Substitutions in a minibinder against ribosomal protein uS8c

The target was uS8c, a protein of the small ribosomal subunit in the chloroplasts of flowering plants. Its site comprised a helix-and-loop stretch rich in threonine and other uncharged residues, a neighbouring patch of strands, and several basic side chains. The binder was a helical miniprotein of 63 residues. All complexes described here were modelled, and all binding outcomes are predictions rather than measurements.

Target sequence: MGRRILNDALRTIVNAEKRGKATANLQPVSNVMAEFLRVMKNRGYVKDFQVYDPHRVGKITVELQGRITDCRALMHRKDIKAAEIQEYTTRTLPTRQWGYVVITTPNGVLDHEEAIKQNVGGQVLGFFH

Starting binder: GGGDAEEDRLFETFMFFMGLDNAKSPAVRAELRRLWREHQASSSDLERQRLFRRMRAVVEASQ

Here is the predicted structure of the unmutated complex.
């Protein structure tokens, strides 16, 4: 359920970025979608986002700034231990500074650098760059 | 073995992260896997970037 919805939202963001739009509107919404956006905002890839009324259909408005090349959700389960994260990113990213892998962990949704720092593993959600 | 299955999953993940997963031709995918193995063997960010650019070119030429 949540992975397709998350991936569709991330594709909407990429399409809006490619068209030079100032905002992207996301529906339907999920908690994991808001957490993924928080990670992207903390890394400076989105400017801000606002979550509207979770008791209805729900909507997220994302403020864009043209820094997102691509972002996608992984459509299958991938569990990863803290000790495995460094090698996983080396094997799946083209270079160290290409972008970020997003992982849901017991400490929250984190990018791979923060997950390594906090020494936590979890489930890979996707990536952005 | 188990190592081969894990390597195949990593290759498919790389393809997915890099936006190369829409390359459907078996010949194109075989070339991408060959380049990905060279990418995996490289210790240089410059060489890895060059190999990634070659992978993108292979996909673009096939479309």
């Amino acid at each position: 359920m949540g992975r397709r919805i998350l991936n569709d939202a991330l594709r909407t963001i990429v399409n809006a970025e490619k068209r030079g739009k100032a905002t992207a509107n996301l529906q339907p919404v999920s908690n994991v979608m808001a957490e993924f956006l928080r990670v992207m905002k903390n890394r400076g890839y989105v400017k801000d986002f606002q979550v509207y009324d979770p008791h209805r259909v729900g909507k997220i408005t994302v403020e864009l700034q043209g820094r997102i090349t691509d972002c996608r959700a992984l459509m299958h389960r991938k569990d990863i231990k803290a000790a495995e994260i460094q090698e996983y990113t080396t094997r799946t990213l083209p270079t160290r500074q290409w972008g970020y892998v997003v992982i849901t962990t017991p400490n929250g949704v984190l990018d791979h650098e923060e997950a390594i720092k906090q020494n936590v593993g979890g489930q890979v959600l996707g990536f952005f760059h | 073995g188990g190592g081969d299955a894990e390597e195949d999953r990593l290759f498919e993940t790389f393809m997915f992260f890099m936006g190369l997963d829409n390359a459907k031709s078996p010949a194109v995918r075989a070339e991408l896997r060959r380049l990905w193995r060279e990418h995996q063997a490289s210790s240089s960010d410059l060489e890895r970037q060059r190999l990634f650019r070659r992978m993108r070119a292979v996909v673009e030429a096939s479309q």

At the start, the binder's first helix laid L10, T13, F14, F16, F17 and M18 across the target, while its E6 and D21 formed salt bridges with target K78 and R72. The second and third helices met the target between T90 and W98. Each step was made on the current lead, the best design up to that point, and judged against it.

The first step, Q40→N in the second helix, left the ranking about the same. The glutamine had hydrogen-bonded to target R91, including its backbone, whereas the shorter asparagine only rested against it. Those bonds apparently contributed little, and the starting design remained the lead.

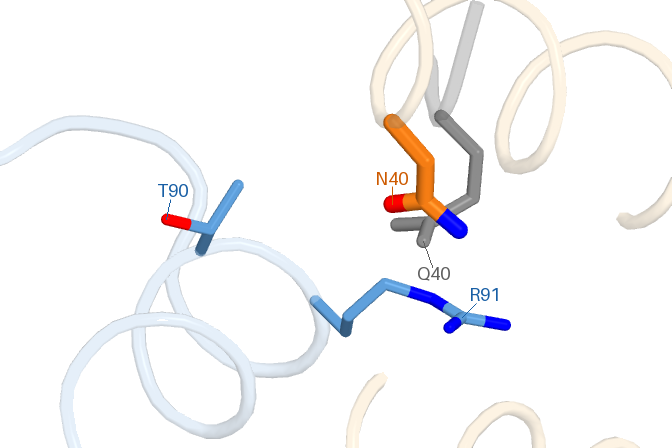
Q40→N beside target T90 and R91, with the old side chain gray, the new one orange and target residues blue. Dashes in these pictures mark polar contacts in a single prediction; the discussion ignores those that don't recur across predictions.

L10→V with F17→L ranked lower and was dropped. Binder L10 had lain against target Y88 and R91, and F17 against T92, L93 and F127. The model could not place the variant with confidence. Shrinking both side chains may have left the first helix poorly seated, but their effects could not be separated.

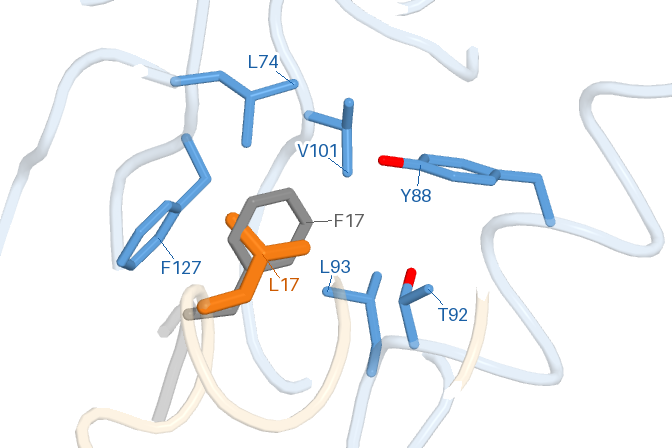
F17→L among target L74, Y88, T92, L93, V101 and F127.

H39→K, in the second helix, was predicted to stabilize the complex greatly. The histidine had hydrogen-bonded to the backbone of target P94. The lysine still lay against that proline but bonded to the backbone of T90 and L93. A flexible chain ending in an ammonium group suits exposed carbonyl oxygens, which probably explains the gain. Although binder Q40 lost its hydrogen bonds to target R91, this variant became the current lead.

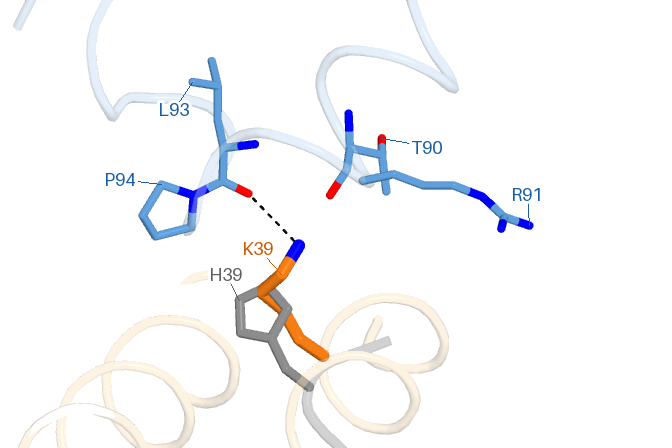
H39→K beside target T90, R91, L93 and P94.

With F14→H, the binder was far less likely to bind, by the model, and the substitution was discarded. The phenylalanine had covered target T92, L93 and P94, and the variant had no reliable placement. A smaller, more polar ring was presumably a poor partner for this largely nonpolar surface.

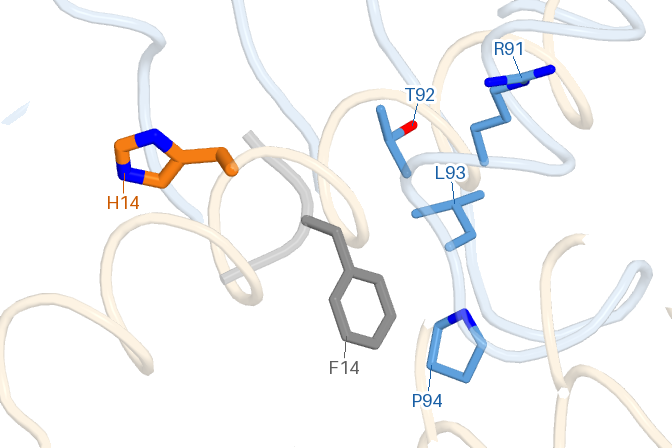
F14→H, laid onto the earlier design's pose, near target R91, T92, L93 and P94.

F17→M was predicted to weaken binding and was not kept. The methionine retained contact with target T92 and F127 but missed L74 and G126, which the ring had reached. Hydrophobicity alone seemed insufficient here, suggesting that shape also mattered.

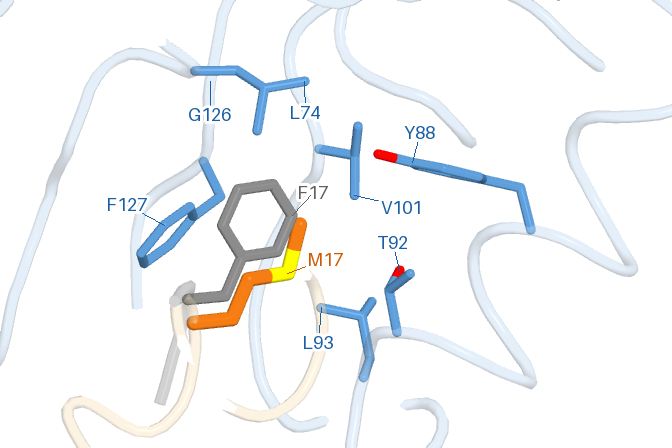
F17→M among target L74, Y88, T92, L93, V101, G126 and F127.

The next step combined E6→K with F14→M and ranked below the lead. Reversing the charge at binder position 6 exchanged a salt bridge to target K78 for one to E87. The methionine touched only target T92, giving up L93 and P94. That loss fitted a preference for phenylalanine at position 14, though the charge reversal may have contributed too.

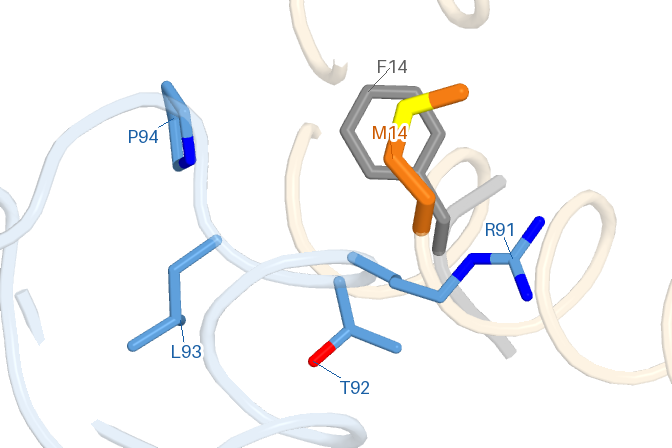
F14→M near target R91, T92, L93 and P94.

M18→A was predicted to bind more tightly and was carried forward. The methionine had touched target P94, W98 and F127, and the alanine kept only P94. Next door, however, binder F17 traded target L74 and G126 for V101 and gained a hydrogen bond from its backbone to W98. Removing bulk probably let the helix settle into a better fit.

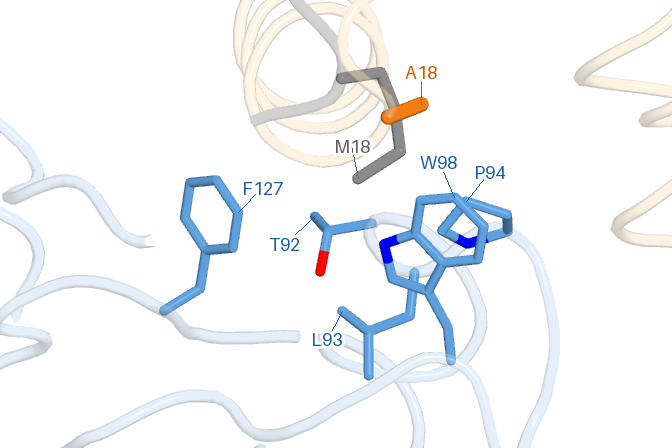
M18→A near target T92, L93, P94, W98 and F127.

F16→A together with R56→Q ranked higher again, and both entered the lead. Binder F16 had spread over target R72, A73, L74 and F127, with a backbone hydrogen bond to R72, while the alanine touched just F127. Binder R56, in the third helix, had only grazed target W98, and the glutamine made no lasting contact. Meanwhile binder F17 gained packing against target W98, Y100 and H129. Extra room for F17 was one plausible cause, and less positive charge near a basic target was another.

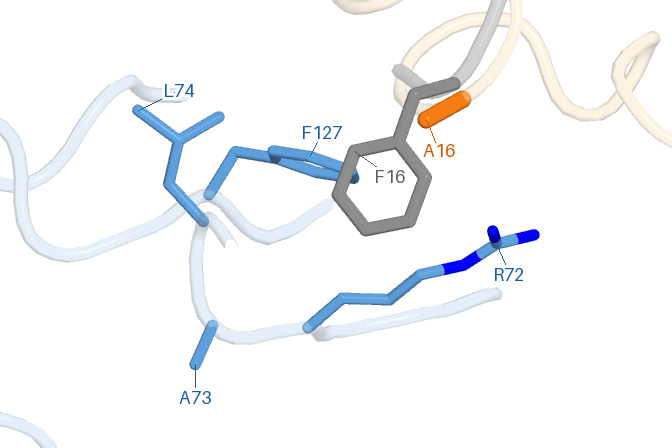
F16→A beside target R72, A73, L74 and F127.

R9→K with F52→R was predicted to destabilize the complex, so the lead stood. At binder position 9, firm contact with target H76 became marginal. In the third helix, F52 had rested on target P94 and W98, but the arginine kept only P94. A charged chain may have suited these rings poorly, although neither substitution was tested alone.

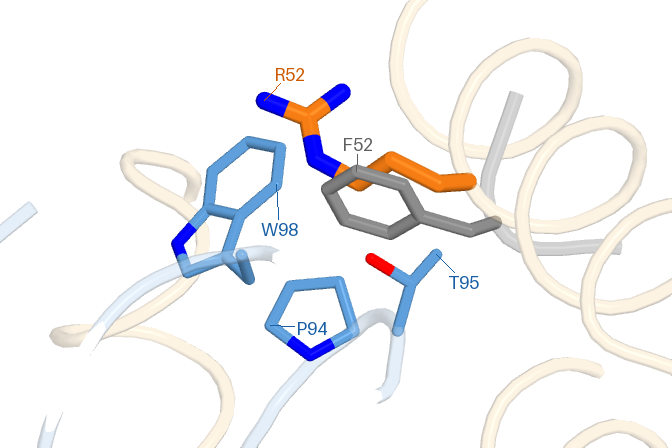
F52→R beside target P94, T95 and W98.

F17→G with F52→L ranked far lower and was abandoned. Binder F17 had been surrounded by target L93, W98, Y100, V101, F127 and H129, and F52 had covered P94 and W98. No dependable pose emerged for the variant. Glycine would empty that pocket and tends to loosen helices, making it the likelier cause, but the leucine could have shared responsibility.

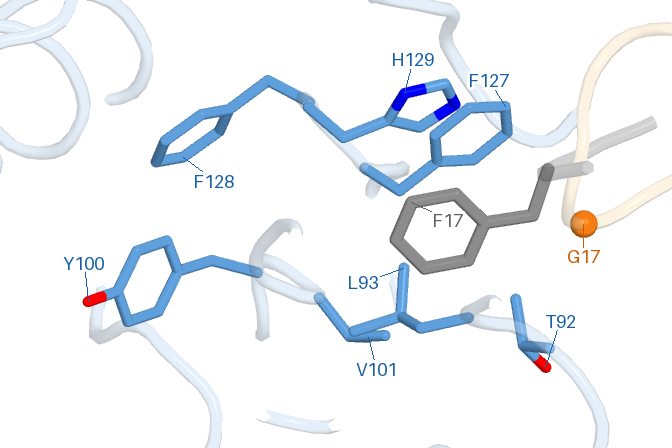
F17→G among target T92, L93, Y100, V101, F127, F128 and H129.

Q49→M made no appreciable difference to the ranking, and the lead kept its glutamine. That residue had merely brushed target T95, and the methionine found no steady partner, as might be expected at the rim of an interface.

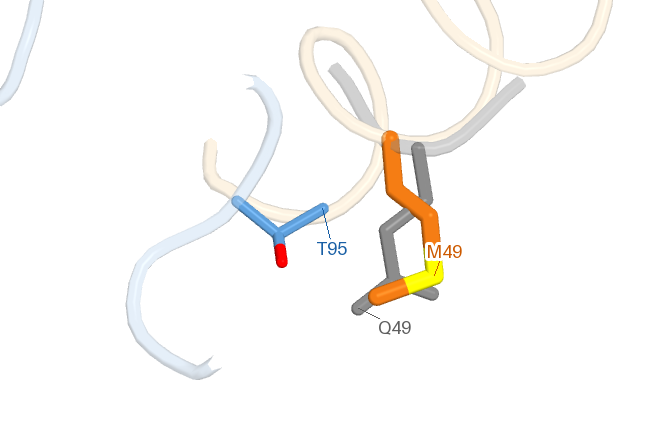
Q49→M near target T95.

L10→Y paired with F17→L was predicted to bind more weakly and was set aside. The tyrosine added target K78 to the existing contacts with Y88 and R91. The leucine kept target L93 and F127, gained T92 and a backbone hydrogen bond to H129, but no longer packed against W98, Y100, V101 or H129. Poorer filling of the pocket was a possible cause, though the tyrosine's effect remained unknown.

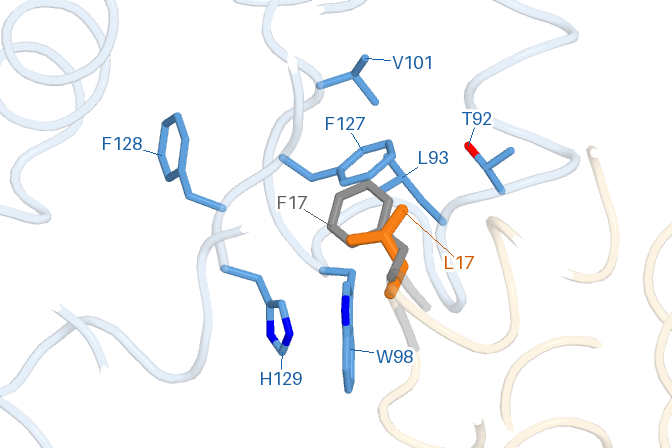
F17→L among target T92, L93, W98, V101, F127, F128 and H129.

Q40→N combined with D45→E was more likely to bind, by the model, and became the current lead. Binder position 40 lay against target R91 as before. In the third helix, the aspartate's salt bridge with target R96 gave way to glutamate packing against that residue and hydrogen-bonding to its backbone. Binder K39 also regained a bond to the backbone of target T90 while losing one to P94. The earlier neutral result for Q40→N hinted that the longer acid mattered more, but that test had used a different background.

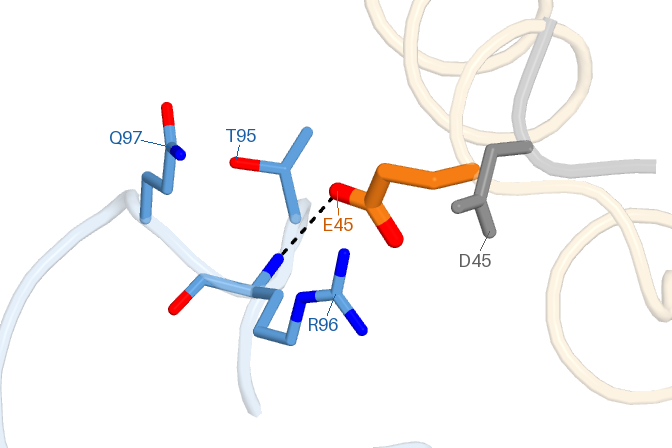
D45→E beside target T95, R96 and Q97.

F17→I with Q49→Y ranked about level with the lead and was not adopted. The isoleucine preserved contact with target T92, L93 and F127 and the backbone hydrogen bond to W98, losing V101 but adding a backbone bond to H129. The tyrosine lay on target T95, as the glutamine had. These contacts did not explain why isoleucine fared better than leucine, which had made much the same ones.

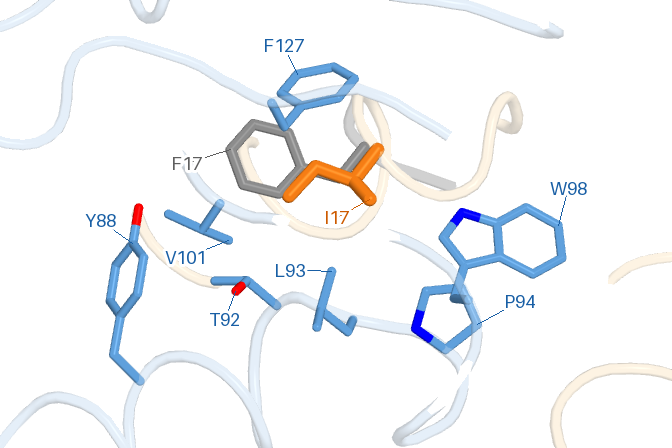
F17→I among target Y88, T92, L93, P94, W98, V101 and F127.

Predicted binding was essentially unchanged by R9→L with F52→H, and the lead stayed. The leucine still touched target H76, and the histidine still covered P94 and W98. Unlike arginine, histidine had kept both partners, suggesting that a flat ring was enough at binder position 52.

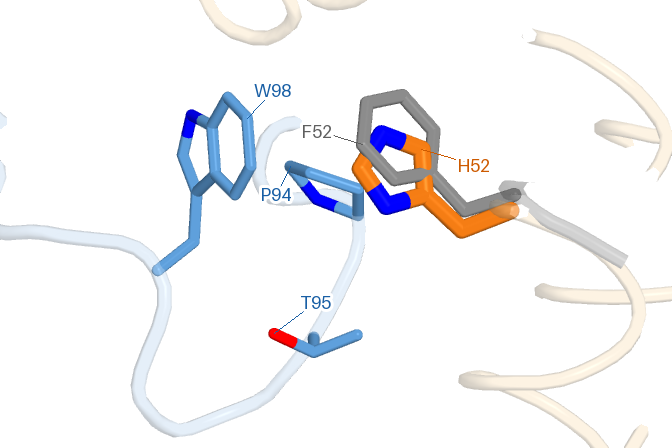
F52→H beside target P94, T95 and W98.

A18→F with D21→M was predicted to destabilize the complex severely and was rejected. The new ring reached target L93 and H129 as well as P94, but binder F17 lost its backbone hydrogen bond to target W98. The methionine, in the loop after the first helix, gave up the salt bridge to target R72 and gained nothing steady. Renewed crowding and the lost charge pair could each have been costly.

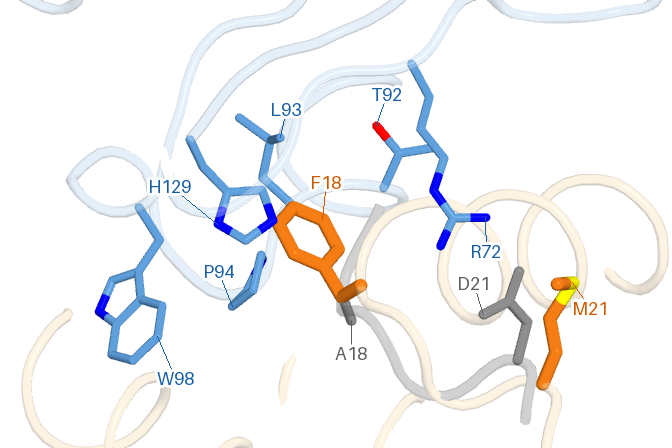
A18→F and D21→M near target R72, T92, L93, P94, W98 and H129.

F17→I with F52→H ranked much like the lead and did not replace it. The isoleucine again lost target V101 and gained a backbone hydrogen bond to H129, while the histidine maintained contact with P94 and W98. This supported the view that both were tolerated in this background.

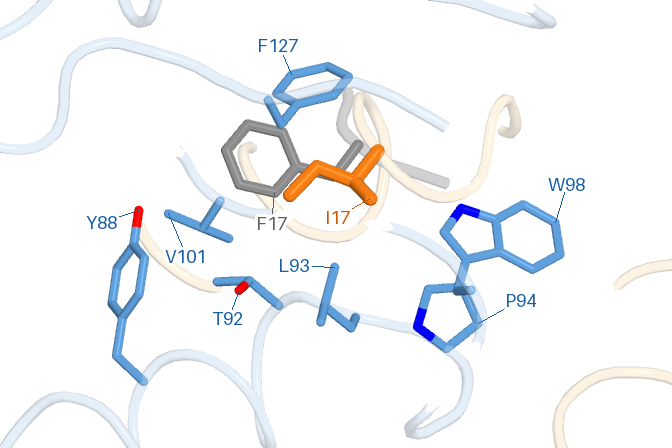
F17→I among target Y88, T92, L93, P94, W98, V101 and F127.

The best design overall therefore carried F16→A, M18→A, H39→K, Q40→N, D45→E and R56→Q. It ranked far higher than the starting binder, and its interface was modelled with confidence.

Final binder: GGGDAEEDRLFETFMAFAGLDNAKSPAVRAELRRLWREKNASSSELERQRLFRRMQAVVEASQ

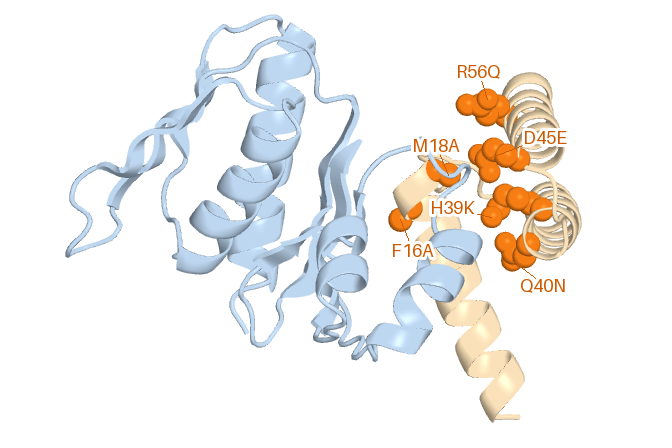
The whole final complex, with the target pale blue, the binder pale orange and side chains that differ from the start as orange spheres.

The predictions favored a hydrophobic core on the binder's first helix, with F14 over target T92, L93 and P94, and F17 against T92, L93, V101 and F127. Isoleucine was tolerated at position 17, whereas designs with methionine, leucine or glycine there, or histidine or methionine at 14, ranked lower. Beside this core, the model preferred alanine to bulk at position 18, and possibly at 16.

Around the core, the predictions most clearly favored lysine at binder position 39, bonding to the backbone of target T90 and L93. With less certainty, they supported glutamate at 45 beside target R96, a ring rather than arginine at 52 over target P94 and W98, and keeping the acids at 6 and 21 opposite target K78 and R72. Position 49 appeared permissive. Overall, the model favored a well-filled hydrophobic patch without crowding beside it, bordered by polar groups able to reach the target's exposed backbone.